Shaping a nanobody against a FAS1 domain-containing protein from Histoplasma

The starting design was a nanobody of 114 residues that rested its CDR1 and CDR2 loops against a largely helical face of the target, a FAS1 domain-containing protein from Histoplasma. Nothing was measured in the laboratory: every structure and every change in binding described here was computed.

Target sequence, possibly one domain of the protein: MGDNNDRPQGEGNDPDEKVQSLLYISDILSKTREVNIFSSLTRDIEAVSTRFNNGTENSIVLAPLNSAIHGLPRKPWEDPADYRDFGEAAYTSKEGEARAEKNLKHFVEAHIVPMCPWPSQETVKTVGGRAIYWKKEDDGKVYIYPDKIEVLKIMTQASNGEVWILNRVINYL

Starting nanobody: QVQLVETGGGLVQPGGSLRLSCTASGFLFKFKTMTWYRQAPGKQRELVAVIEGFNIGINYTDSVRGRFTISRDNTKNMVYLQMNSLKPEDTAVYYCNVEGNSSWGQGTQVTVSS

Residues are numbered sequentially along each chain, without an antibody numbering scheme. In the binder's CDR1, L28 lay against target E97, K30 formed salt bridges with target D44 and E101, and F31 packed among target W77, A100, E101 and L104. In CDR2, E52 paired with target K75, and F54 packed against target L41, D44, W77 and L104. Binder I56 leaned on the target loop at K75, P76 and W77 and made a backbone hydrogen bond to target H70. Each trial applied one or more swaps to the baseline, the best design up to that point.

The first trial combined L28I, G53N and F54L, and predicted binding weakened sharply. The variant could not be placed reliably on the target, so it had no contacts to compare. Before the swaps, binder G53 had only grazed target W77, whereas F54 had lain against a mostly hydrophobic patch. Leucine keeps the oily character of phenylalanine but lacks its broad ring. That may have mattered, although the effects of the three swaps could not be separated.

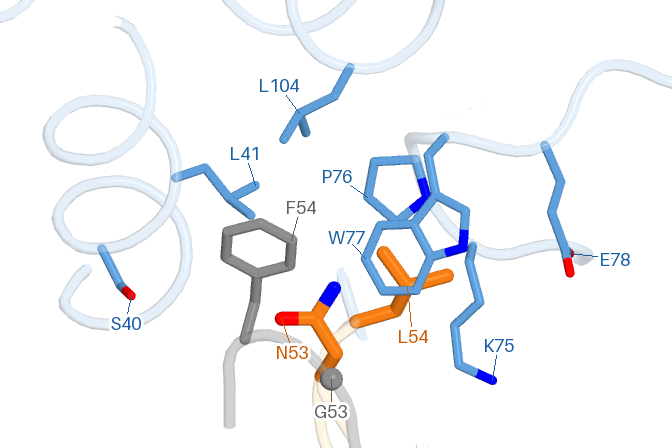
F54L and G53N laid onto the baseline pose near target L41, W77 and L104, with old side chains in gray, new ones in orange and target residues in blue. Each close-up shows one of several predicted models, with close polar atoms joined by dashes; a bond that most other predictions lack is treated as absent in the text.

The binder bearing I56Q was predicted to stick far worse than the baseline, and again no dependable pose emerged. Isoleucine had packed against target K75, P76 and W77. A polar amide is costly to bury without hydrogen-bonding partners, so this position probably called for a nonpolar side chain.

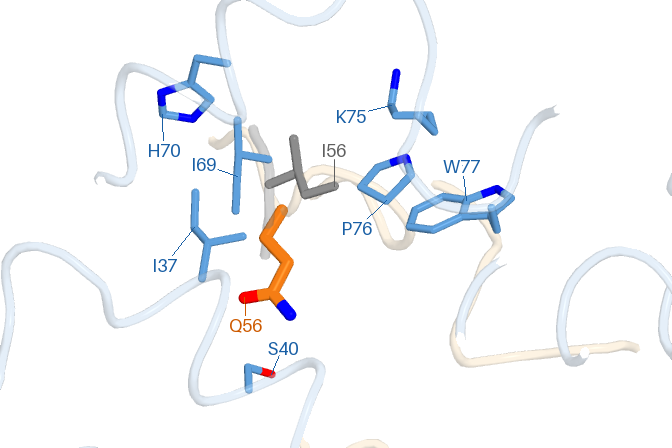
I56Q laid onto the baseline pose beside target H70, K75, P76 and W77.

In the computational screen, F54T was predicted to weaken binding. Its placement was also uncertain. Threonine is short and partly polar, and presumably could not cover the surface that the ring had spanned between target L41, W77 and L104.

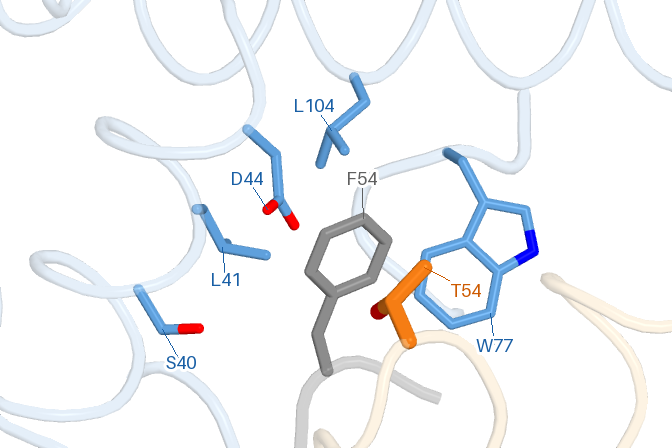
F54T with target L41, D44, W77 and L104.

The next trial brought together L28A, N55L and I56M, and the predicted affinity rose. Binder A28 still touched target E97. Where N55 had only brushed target I37, L55 packed against the helix at target N36 and S40. M56 kept the contacts of isoleucine and also reached target I37 and I69, as suits a longer, flexible, nonpolar side chain. Binder F54 gained a backbone hydrogen bond to target S40. The broader packing of CDR2 was a plausible cause, but no swap could be credited alone. All three were carried into the new baseline.

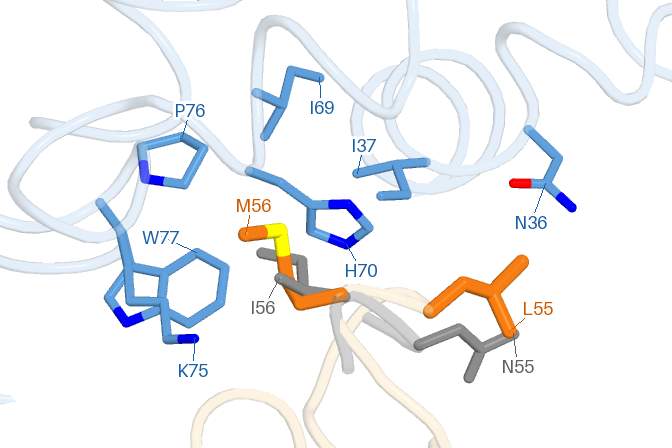
I56M and N55L among target N36, I37, I69, K75 and W77.

Under F31Y, G53N and F54G, the modelled interface became much weaker, with no reliable pose. Binder F31 and F54 had both packed on target W77. Glycine removed one ring entirely and tyrosine added a hydroxyl to the other, while asparagine introduced bulk at position 53. Any of these could have contributed.

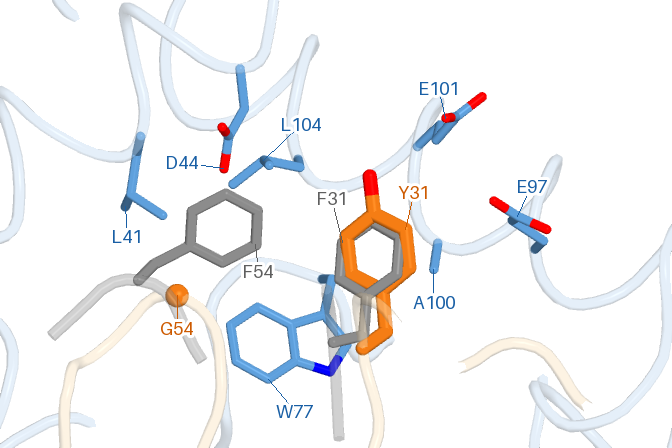
F31Y and F54G near target L41, W77, A100 and L104.

When K30T, E52Y and F54V were applied, the predicted hold on the target weakened greatly. No trustworthy placement was found. The swaps removed the binder charges that had paired with target D44, E101 and K75, and shortened the side chain at position 54. Lost charge pairing and lost packing were both possible explanations.

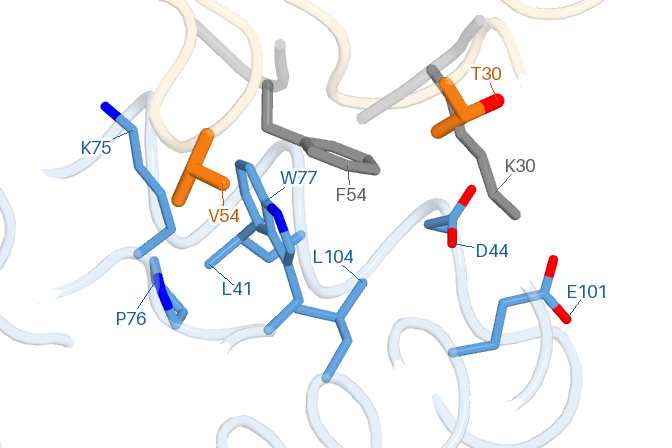
F54V and K30T laid onto the baseline pose near target L41, D44, W77 and E101.

The binder bearing E52Q was expected to bind about as well as the baseline. Its salt bridge with target K75 became a hydrogen bond. Glutamine has nearly the shape of glutamate and can still accept a hydrogen bond from lysine, so the charge appeared dispensable here. The baseline kept E52.

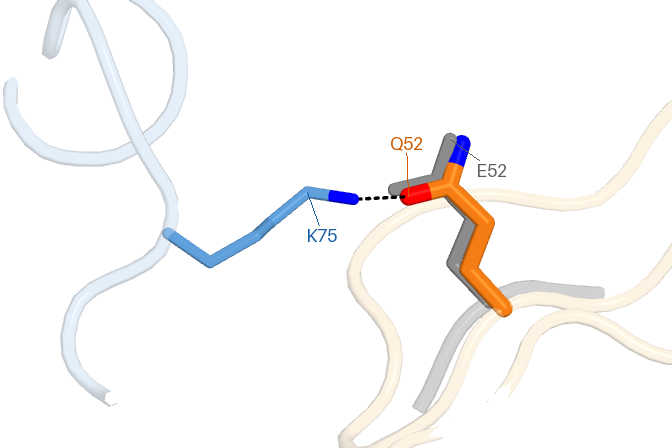
E52Q beside target K75.

The swap G53S was predicted to strengthen binding. The contacts did not explain why: serine, like glycine, only grazed target W77, and binder M56 lost its packing on target P76. Serine allows fewer backbone conformations than glycine and may have steadied CDR2. S53 joined the baseline.

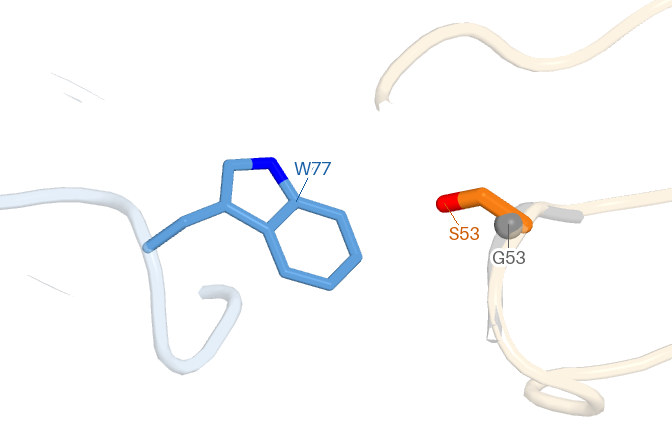
G53S beside target W77.

With K30Y, the computed affinity fell steeply. Lysine had packed against target D44 and E101 and formed salt bridges with them, whereas tyrosine made only glancing contact with target E97. Binder F54 also lost its backbone hydrogen bond to target S40. This acidic part of the target evidently suited a long, positively charged side chain much better than a neutral ring.

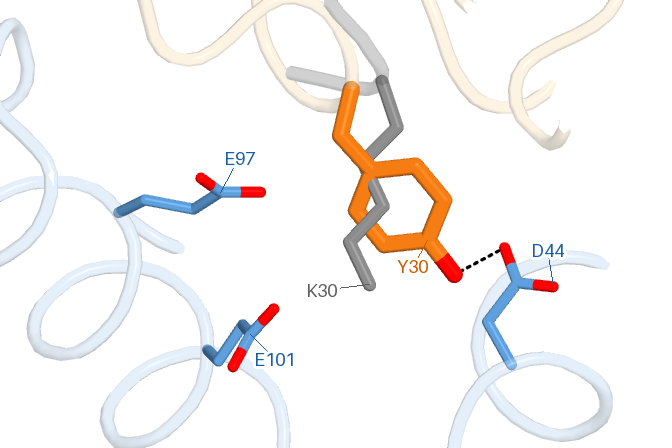
K30Y with target D44, E97 and E101.

Under A28G, the modelled interface became stronger. Alanine had packed on target E97. Glycine gave up that contact and formed a hydrogen bond from its own backbone to the backbone of target T92, while the backbones of binder F29 and K30 gained hydrogen bonds to target E97. Removing the side chain probably let CDR1 settle closer or adopt a shape that larger residues disfavor. G28 was carried forward.

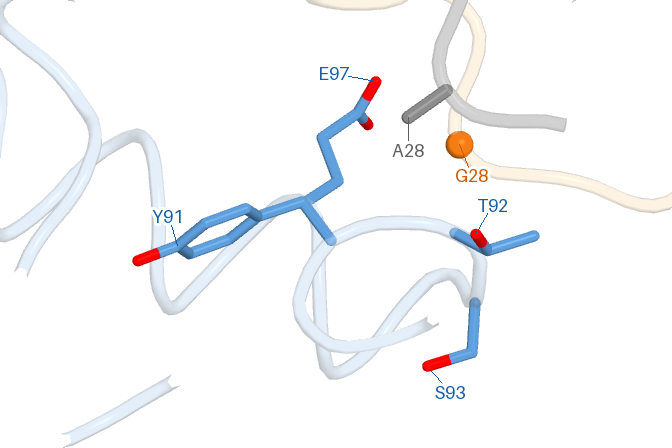
A28G near target Y91, T92, S93 and E97.

When F27V, K32I and F54G were applied, predicted binding became much weaker. Binder V27 packed on target T92, which F27 had only skimmed, and I32 replaced the hydrogen bond from K32 to T92 with packing. G54 scarcely reached target I37, L41 and W77, although binder S53 now packed on W77. Also lost were the K30 salt bridge to target D44, the F29 backbone bond to target E97 and the packing of L55 on target N36. The missing ring was a likely contributor, given the earlier F54T result, but it was not isolated here.

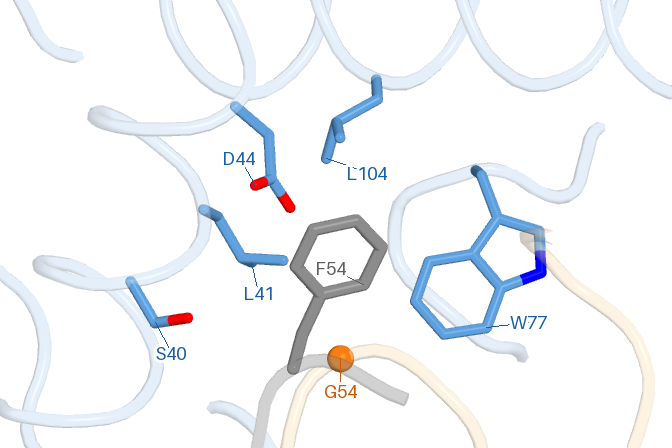
F54G with target S40, L41, D44, W77 and L104.

The binder bearing L55Y was predicted to hold the target far less well than the baseline. Leucine had packed on target N36 and S40, but tyrosine made only faint contact with that helix. Binder F54 gained packing on target L104 and M56 a backbone bond to target H70, yet the backbone bonds from G28, F29 and K30 to target T92 and E97 disappeared. A poorly fitting ring in CDR2 may have shifted the whole binder enough to loosen CDR1.

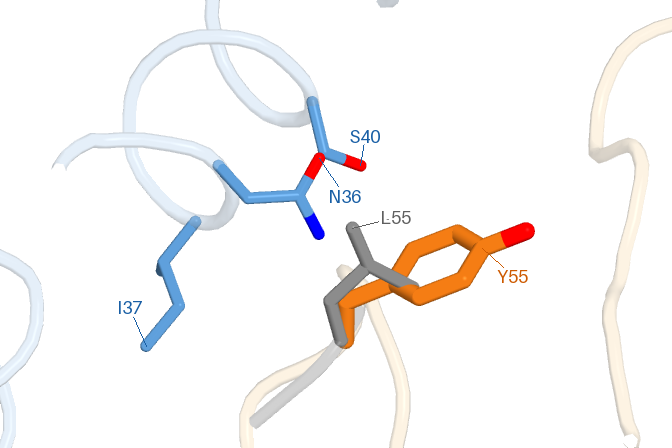
L55Y beside target N36, I37 and S40.

In the screen, F31Y on its own was predicted to weaken binding. Tyrosine kept the packing on target W77, E97, A100 and E101 but lost L104, and binder F29 lost its backbone bond to target E97. The ring was apparently still useful, while the hydroxyl may have been awkward to fit into a largely nonpolar pocket.

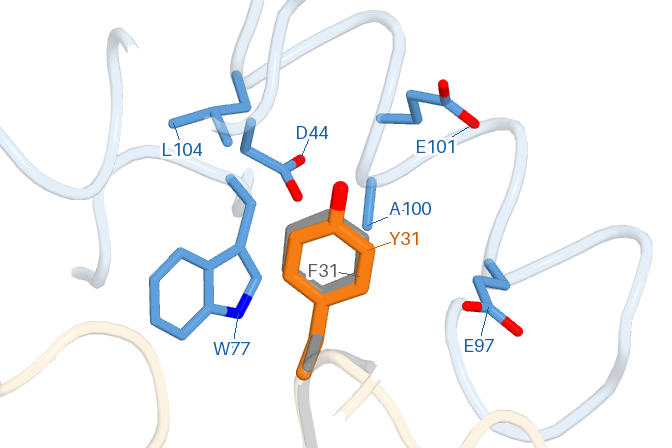
F31Y among target W77, E97, A100, E101 and L104.

The combination of F27Y, F54N and L55Q lowered the predicted affinity greatly. Binder Y27 packed on target S93 and K94. N54 hydrogen-bonded to target S40 and D44 and still touched L41, but no longer packed on W77, and Q55 barely met the helix that leucine had rested on. Binder K30 lost its hold on target D44, and G28 exchanged its bond to target T92 for one to E97. Binder S53 gained packing on target W77, and M56 a backbone bond to target H70. The new contacts seemingly could not repay the lost packing and charge pairing, though the share of each swap was unknown.

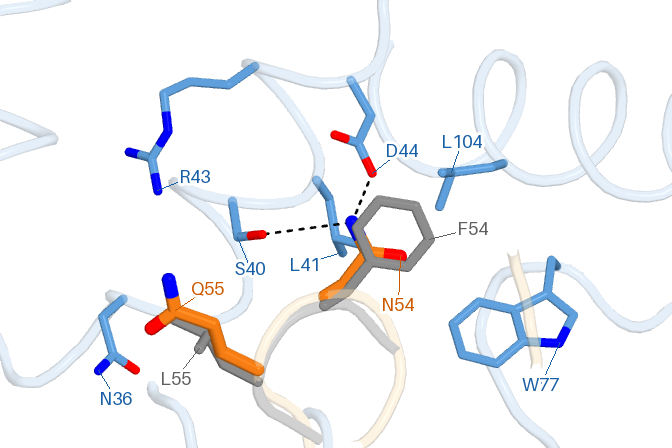
F54N and L55Q near target N36, S40, L41, D44 and W77.

Under F31L, the modelled interface became far weaker. Leucine still packed on target W77 and A100, but not on E97, E101 or L104. As with L55Y, binder F54 gained target L104 and M56 a bond to target H70, while the backbone bonds from G28, F29 and K30 were lost. Taken with F31Y, this suggested that the pocket needed the size and flat shape of a ring as well as a nonpolar surface.

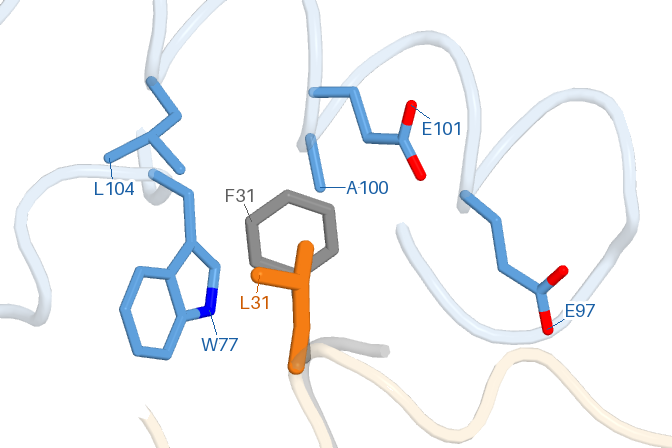
F31L among target W77, E97, A100, E101 and L104.

The best design overall was the baseline established by A28G. It differed from the start by L28G, G53S, N55L and I56M, had a confidently modelled interface, and was predicted to bind far better than the starting nanobody.

Final nanobody: QVQLVETGGGLVQPGGSLRLSCTASGFGFKFKTMTWYRQAPGKQRELVAVIESFLMGINYTDSVRGRFTISRDNTKNMVYLQMNSLKPEDTAVYYCNVEGNSSWGQGTQVTVSS

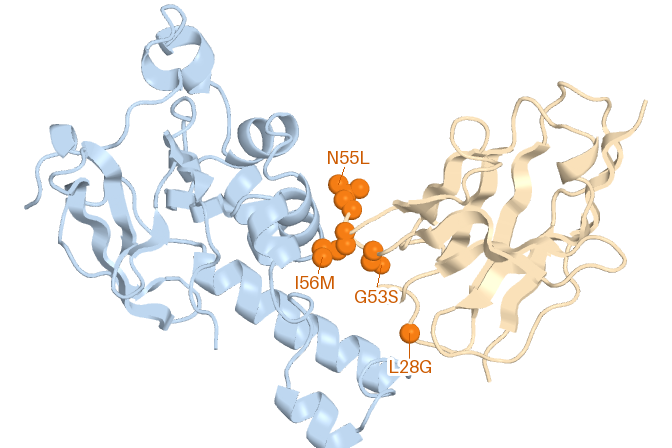
The whole final complex, with the target in pale blue, the binder in pale orange and the side chains that differ from the start as orange spheres.

For this target, the predictions favored phenylalanines at binder positions 31 and 54, packed against target W77 and the neighboring helices, together with a lysine at 30 to pair with target D44 and E101. They favored glycine at 28, where the CDR1 backbone met target T92 and E97, and serine over glycine at 53. Leucine at 55 and methionine at 56, which arrived together, supplied nonpolar packing against target N36, I37, S40 and I69. Position 52 accepted either glutamate or glutamine opposite target K75. The changes to avoid, by these predictions, were a smaller or more polar residue at 54, leucine or tyrosine at 31, loss of the lysine at 30, tyrosine at 55 and glutamine at 56.